# Variants of a minibinder against a ChsH2 OB-fold protein

The target was a ChsH2 C-terminal OB-fold domain-containing protein from Actinomycetes, possibly represented here by a single domain. The site consisted mainly of β-strands, bordered by helical and loop residues.

Target sequence: MPIVPVSRDAASAPFYDGTARGELLLRRCEACSSISAPNVESCSACGGTALSWAPASGTAELVTWTVVHGRSPVDGEQLRIVAGLVELAEGPWMYARIVDIAPEDVTSGMALAVGFDHAEGSETVPVFRPA

Starting 85-residue minibinder: MSREEILKSLKDENGNVRALSEDEILELGEIILEETDPEFKRKLFRNFYVHMGAYREMNGENPPFFALSKKEVDGPAFVKAFLNR

Predicted starting complex, target first:
Amino acid sequence: MPIVPVSRDAASAPFYDGTARGELLLRRCEACSSISAPNVESCSACGGTALSWAPASGTAELVTWTVVHGRSPVDGEQLRIVAGLVELAEGPWMYARIVDIAPEDVTSGMALAVGFDHAEGSETVPVFRPA
Amino acid sequence: MSREEILKSLKDENGNVRALSEDEILELGEIILEETDPEFKRKLFRNFYVHMGAYREMNGENPPFFALSKKEVDGPAFVKAFLNR
Repeated sequence: MPIVPVSRDAASAPFYDGTARGELLLRRCEACSSISAPNVESCSACGGTALSWAPASGTAELVTWTVVHGRSPVDGEQLRIVAGLVELAEGPWMYARIVDIAPEDVTSGMALAVGFDHAEGSETVPVFRPA
Repeated sequence: MSREEILKSLKDENGNVRALSEDEILELGEIILEETDPEFKRKLFRNFYVHMGAYREMNGENPPFFALSKKEVDGPAFVKAFLNR
């Protein structure tokens, strides 16, 4: 569950349409087939602007992480949050919470799989868990 | 600070991964802008990005759930935007 409700805007709407149906959408360049982050306006590899949406495999590896302490917005209980930078199998990096693992068990390079977390009043957001 | 000292500063006294304060994230951003070795700059940016995302989430801001290509880690505009918040 995200700590704060997430809202879409016009640029992010297709990405969140994807997460709502259990898909992590990325941008595919129609000129060179390279995969870029969902928020780019041009291909990161060749600069082309003909971009389409393509679902990611959902597999990733952990690049680095940190642990922060917060409180649940639901009940005020203390949380240990693993915030991660993950490298998707398609190449892009993204920030996401790493879930279903104790912070002490997290290691660099560990294999991860995407999940989707939906809280009332929020867009569905991607999370990652041990594969 | 030497590169080795910078990396050590990202850990607590026991060598464990730790959260950074806002001031520490700002300082890391400035170090990244001055760093000349591309590989070390990428290493620092990986840490900067995850700490920035964690900090924003803890302060009630939308986290940066969008993906970032590896080439974007050399983007001084991204770091400068955070430093000027």

Binder helix 3 lay across the strands bearing target T64, L85 and Y95. The binder loop at 17–19 ran beside target T66, while the loop at 63–68 and helix 4 reached target F15 and W93. Nothing was measured in the laboratory; all structures and outcomes were computed.

## E57F

The helix 3 mutation E57F ranked far worse than the starting design. Glutamate had hydrogen-bonded to target Y95 and formed a salt bridge with R97. Phenylalanine can do neither, a plausible cause, although the variant could not be placed reliably on the target.

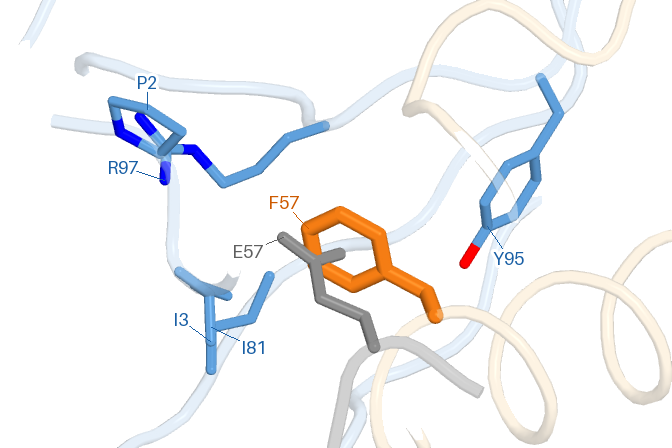
E57F near target Y95 and R97, with the old side chain gray, the new one orange and target residues blue. The close-ups each come from a single predicted structure, whose polar contacts are dashed; the text goes by what most predictions agree on, which may be fewer bonds.

## A67Y

A67Y was predicted to be neutral, so the starting design remained the current lead. The loop alanine had touched target M94, and tyrosine also reached F15, A37, P38 and W93. This broader contact brought no net gain, and binder E57 stopped packing against target R97.

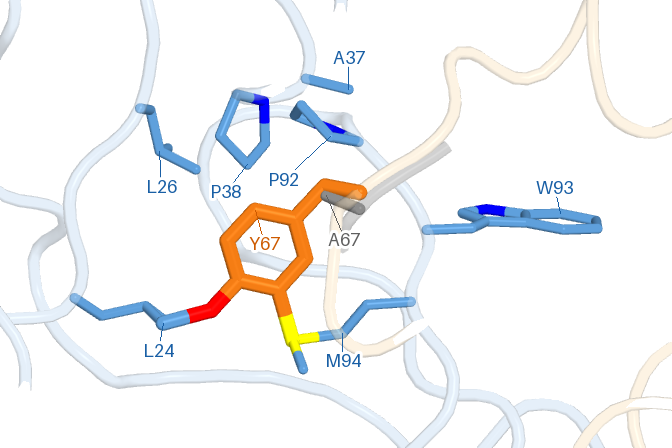
A67Y beside target A37, P38, W93 and M94.

## A19M, H51Q and V73I

Together, A19M, H51Q and V73I ranked about level with the current lead and were not retained. Loop residue 19 still touched target V68 but lost its backbone hydrogen bond to T66. In helix 3, glutamine met target T66 as histidine had, while residue 73 in helix 4 lost steady contact with target W93.

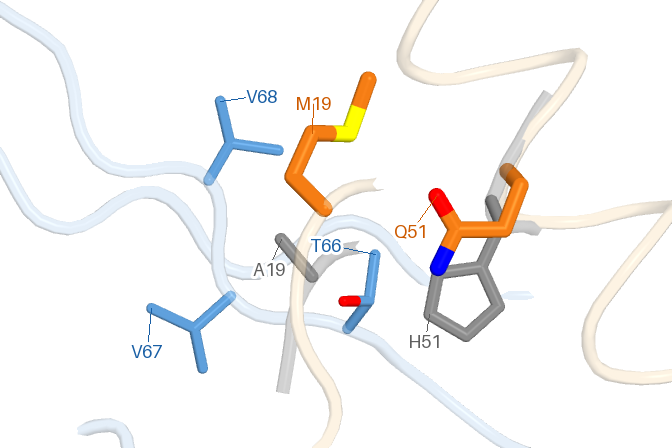
A19M and H51Q with target T66, V67 and V68.

## V17H

V17H outperformed the starting design in silico by a wide margin and became the current lead. Valine had rested against target W65 and T66. Histidine kept the W65 contact and hydrogen-bonded to its backbone, while binder A19 gained a main-chain bond with target V67. A polar ring probably suited the exposed backbone groups of this strand better than valine did.

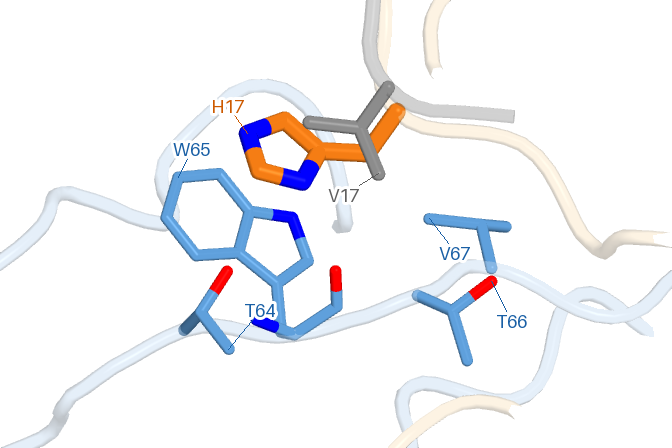
V17H alongside target T64, W65, T66 and V67.

## H17V, V50W and G53W

The calculation strongly disfavored H17V with V50W and G53W, and gave no dependable binding geometry. Reverting position 17 removed the histidine that bonded to target W65. In helix 3, V50 had nestled among target T64, W65, G84, L85 and Y95, and G53 had grazed Y95. The tryptophans may have been too bulky, but their effects were not isolated.

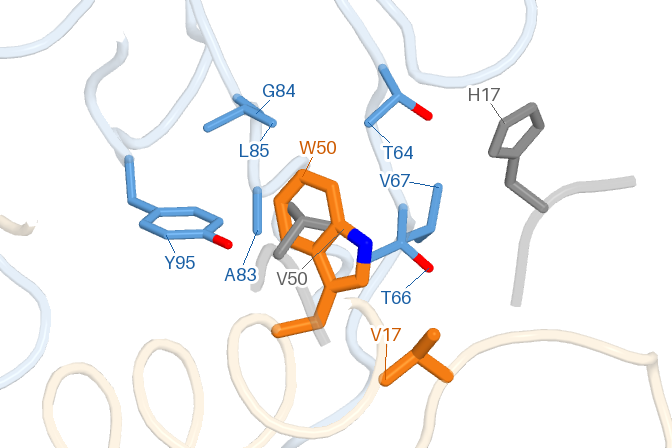
V50W and H17V near target T64, T66, L85 and Y95.

## H17I, Y49F and N59M

A variant carrying H17I, Y49F and N59M ranked far worse. Isoleucine touched target T66 instead of bonding to W65, and binder A19 lost its main-chain bond with target V67. In helix 3, F49 kept contact with target L85 and added Y95, while position 59 stayed out of steady contact. The lost loop hydrogen bonds offered the likeliest explanation.

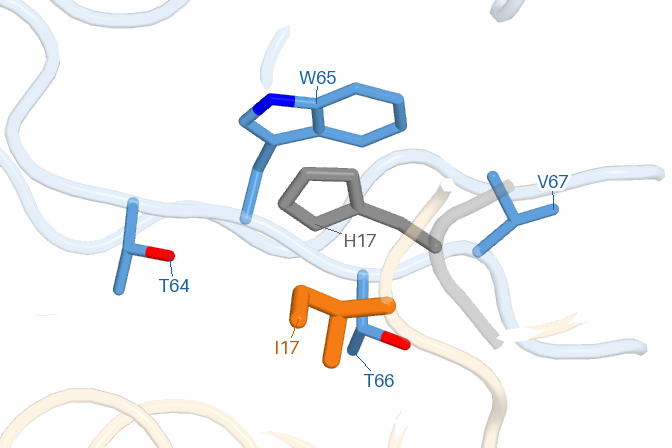
H17I beside target W65, T66 and V67.

## N47H, Y49F and P64M

N47H, Y49F and P64M were jointly predicted to be deleterious. In helix 3, residue 47 still skimmed target T64 and residue 49 still met target L85. The loop proline had rested on target Y95, whereas methionine lay against S12, F15, P38 and N39. Binder P63 and F65 also left Y95, suggesting a costly loop rearrangement.

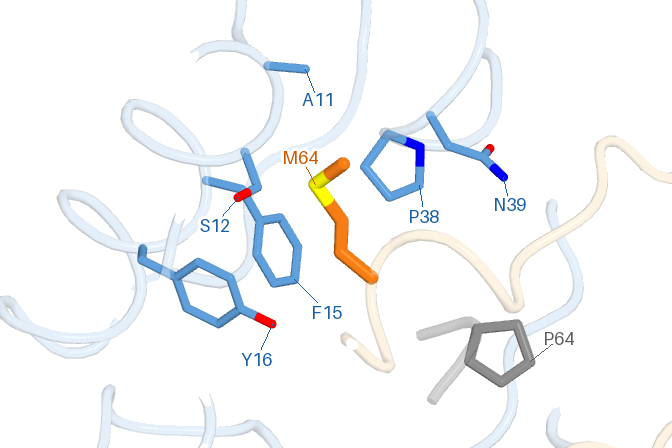
P64M near target S12, F15, P38 and N39, with the old binder overlaid on the new pose.

## V50F and P64V

Pairing V50F with P64V was expected to hurt severely, and no reliable complex emerged. As with V50W, an aromatic ring replaced a valine fitted closely against the target strands, which suggested crowding. Loss of the loop proline that had touched target Y95 could also have contributed.

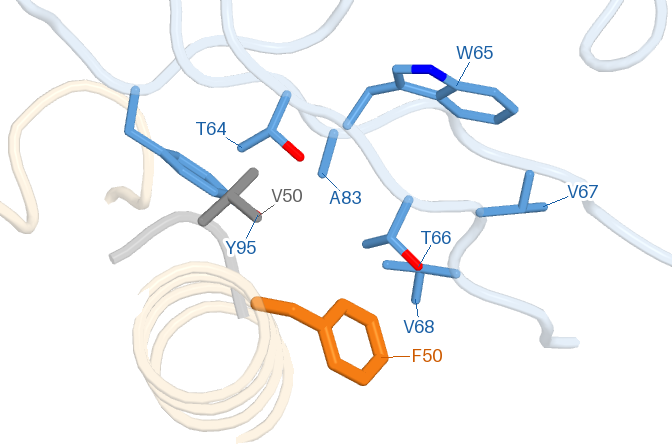
V50F among target T64, W65, A83 and Y95.

## R18A and E72S

R18A with E72S underperformed the current lead in silico. Alanine preserved the loop's backbone hydrogen bond to target T66, and residue 72 in helix 4 remained in marginal contact with target S44. The contacts did not explain the decline.

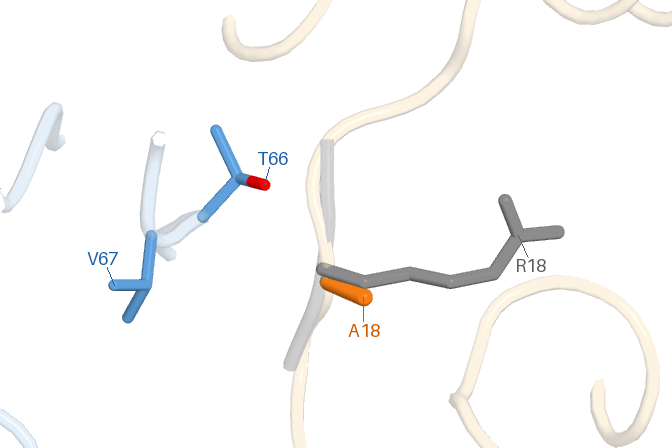
R18A next to target T66 and V67.

## H17I and L68T

The combination of H17I and L68T was strongly disfavored by the calculation. Isoleucine contacted target T66, but the loop's hydrogen bonds to target W65 and V67 again disappeared. In the other loop, L68 had paired its backbone with that of target W93, which threonine only brushed. Weaker backbone anchoring in both loops probably contributed.

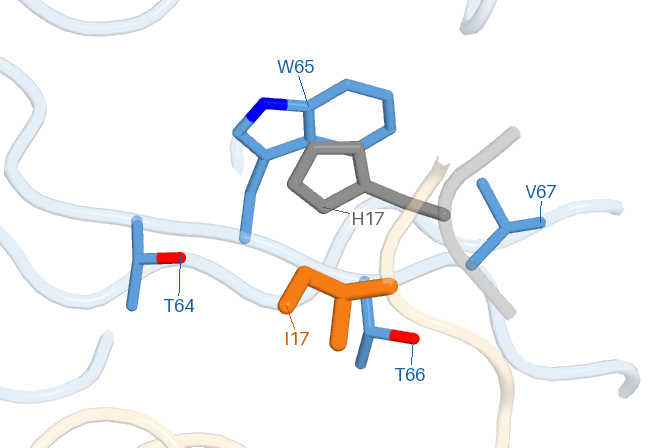
H17I with the target strand from T64 to V67.

## E57Y and L68K

E57Y plus L68K ranked far below the current lead. Tyrosine lay against target I3 and Y95 but lacked glutamate's hydrogen bond to Y95 and salt bridge with R97. Lysine met target N39 and V40 instead of pairing with the W93 backbone. The new packing apparently could not replace these polar links.

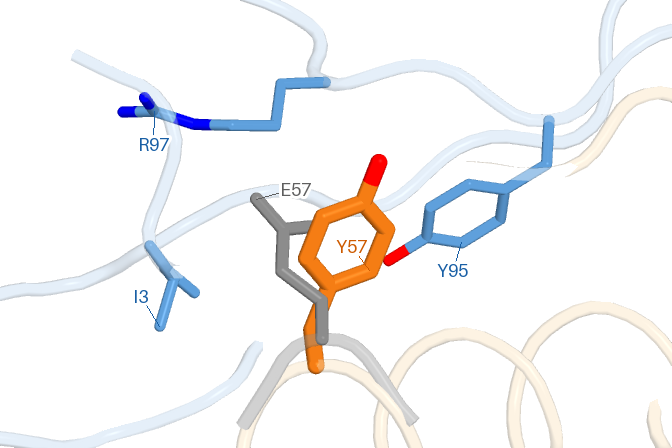
E57Y near target I3, Y95 and R97.

## F65L and F66R

The loop mutations F65L and F66R were together expected to hurt. Residue 65 moved from target Y95 and V125 to F15 and Y16. Binder F66 had covered target S12, F15, P38 and N39, whereas arginine merely grazed A37. A charged side chain was probably a poor match for that partly hydrophobic patch.

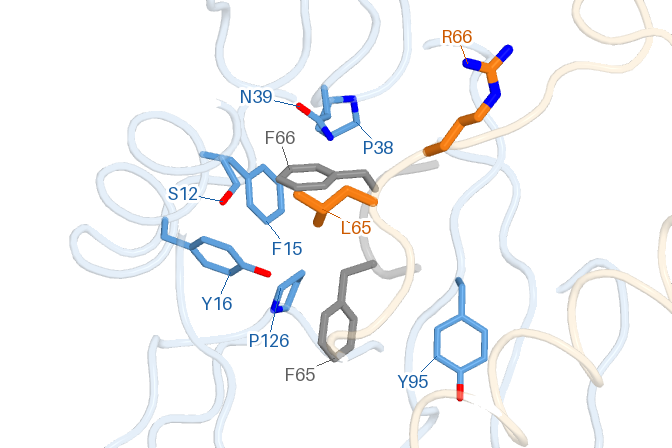
F65L and F66R with target F15, Y16, P38 and Y95.

## D74L

D74L, in helix 4, was predicted to be strongly deleterious. Neither side chain contacted the target steadily, so direct contacts offered no explanation. Binder P63 and F65 left target Y95 and met V6 and P38, respectively, hinting at an indirect effect on the loop.

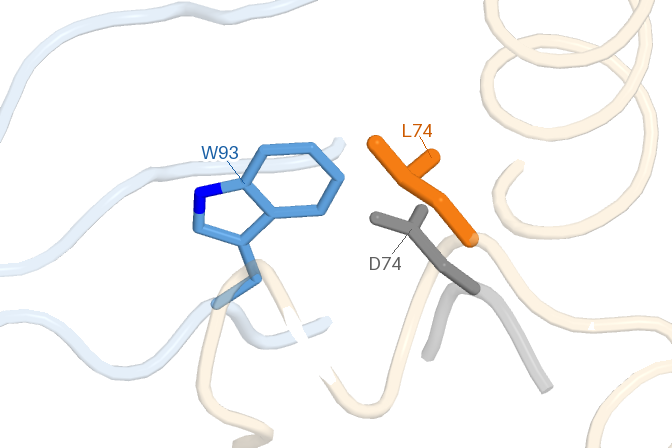
D74L shown with target W93.

## H17V and F66L

With H17V and F66L, the design underperformed greatly in silico. Valine touched target W65 and T66 without histidine's hydrogen bond. Leucine only skimmed target N39, giving up the packing that phenylalanine had made around target F15 and P38. Either loop change could have contributed, and valine alone had already ranked far below histidine.

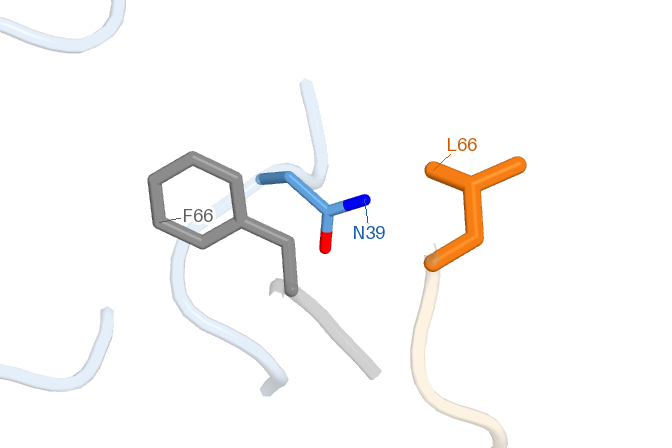
F66L near target N39, with the old binder superimposed on the new pose.

## R18F and D74E

R18F with D74E ranked better, and both were carried into the current lead. Loop residue 18 exchanged a backbone hydrogen bond to target T66 for packing against H69. In helix 4, glutamate reached target W93, which the shorter aspartate had not steadily contacted. Aromatic packing and longer reach were both plausible benefits, but neither was tested alone.

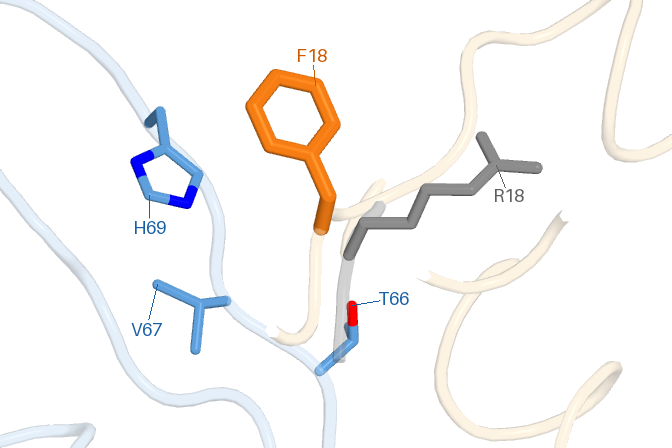
R18F beside target T66, V67 and H69.

## R46K

The calculation strongly disfavored R46K in helix 3. Lysine kept both the positive charge and the contacts with target V63, L85 and W93, although binder V73 lost contact with target L85. Arginine's flat guanidinium group may have fitted this surface better, but the contacts did not account for so large a decline.

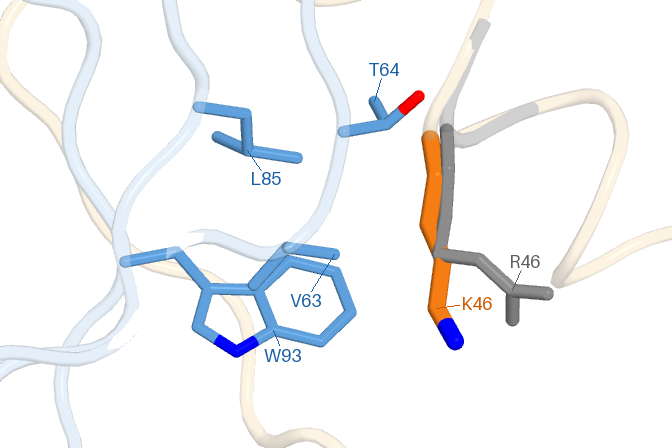
R46K against target V63, L85 and W93.

## H51W and K70Y

H51W and K70Y together ranked far worse. Residue 51 in helix 3 still touched target T66, and residue 70 in helix 4 still touched target W93. Binder A19, however, lost its hydrogen bonds to target T66 and V67 and its packing against V68. The bulky tryptophan may have displaced that neighboring loop.

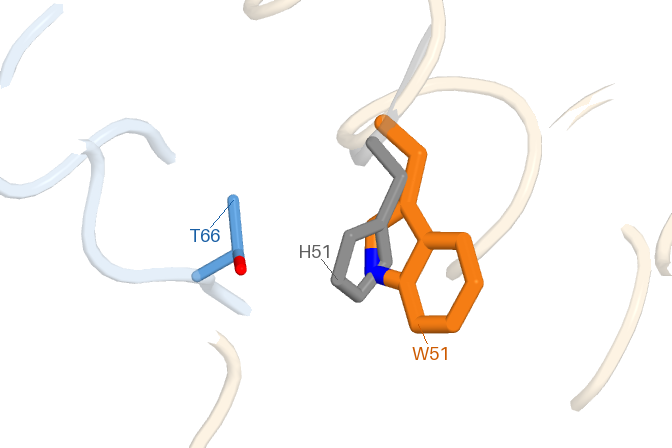
H51W next to target T66.

## H17E and E57W

Combining H17E with E57W was predicted to be highly deleterious. Histidine had hydrogen-bonded with target W65 and H69, which the new glutamate only grazed. Tryptophan touched target I3 but abandoned Y95 and R97. The result was consistent with earlier losses of polar contacts at both binder positions.

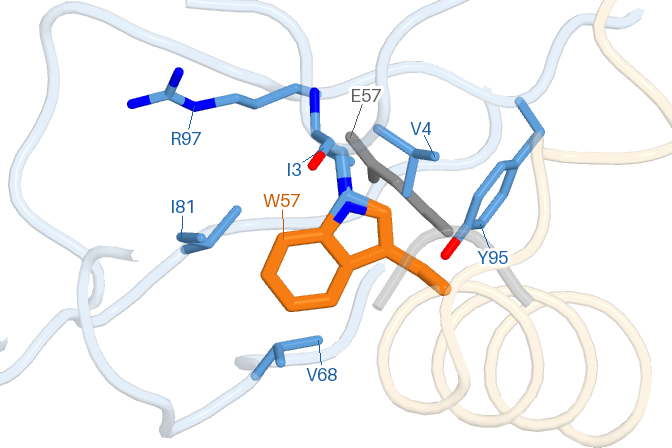
E57W near target I3, Y95 and R97.

## N47K, F65M and L68A

N47K, F65M and L68A were jointly favored by the calculation and were retained. In helix 3, lysine hydrogen-bonded to target T64, which asparagine had scarcely reached. Loop residue 65 moved from target Y95 to S12, F15, P38 and N39, as binder F66 withdrew from F15 and P38. Alanine preserved the backbone pairing with target W93. The added bond or the repacked loop could have explained the gain.

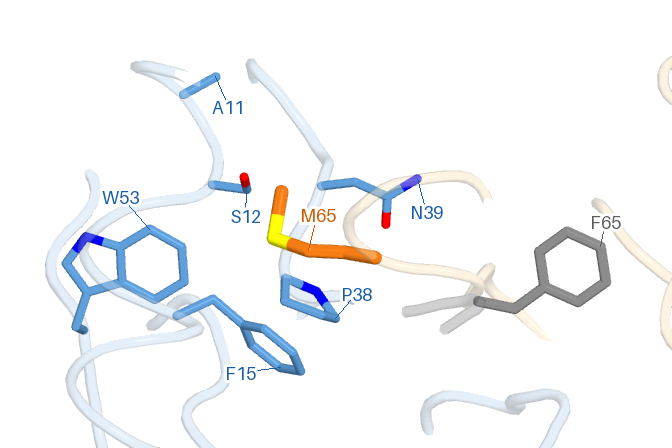
F65M among target S12, F15, P38 and N39, with the old binder overlaid on the new pose.

## Final design

The best design carried V17H, R18F, N47K, F65M, L68A and D74E. It ranked far better than the start, and its interface was predicted with confidence.

Final sequence: MSREEILKSLKDENGNHFALSEDEILELGEIILEETDPEFKRKLFRKFYVHMGAYREMNGENPPMFAASKKEVEGPAFVKAFLNR

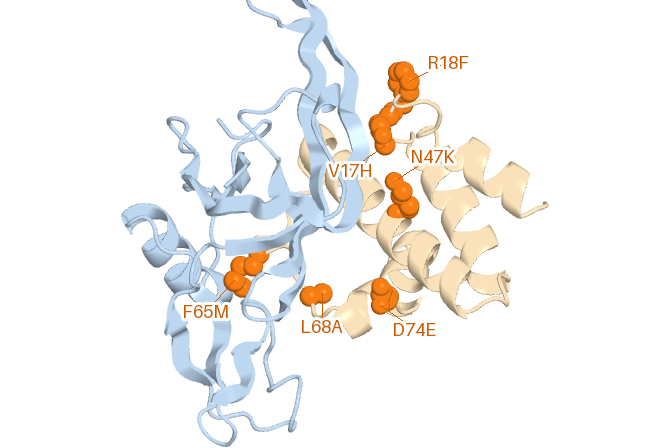
The final complex, with the target pale blue, the binder pale orange and side chains that differ from the start as orange spheres.

## What the target wants from a binder

The predictions favored loops hydrogen-bonded along the target's strands, flanking a closely fitted helix. Histidine at binder position 17 was the only isolated gain. In the final model it packed along target W65 to V67 and made a backbone hydrogen bond with H69, without the earlier bond to W65. Binder A19, F66 and A68 paired with the backbones of target V67, Y95 and W93, respectively. Leucine or alanine at 68 supported that pairing, whereas variants with threonine or lysine lost it.

In helix 3, the calculation favored arginine at 46, a compact valine at 50 and glutamate at 57 facing target Y95 and R97. The patch around target F15 and P38 accepted a sizable hydrophobic side chain, either binder F66 or M65, although the variant placing M64 there ranked worse. Binder F18, K47, M65, A68 and E74 were supported only in combinations.

The predictions argued against lysine at binder position 46 and leucine at 74. Largely from combined mutations, they also disfavored replacing H17, aromatics at 50 or 57, tryptophan at 51, and leucine or arginine at 66. Added packing alone, as with A67Y, was not enough to improve predicted binding.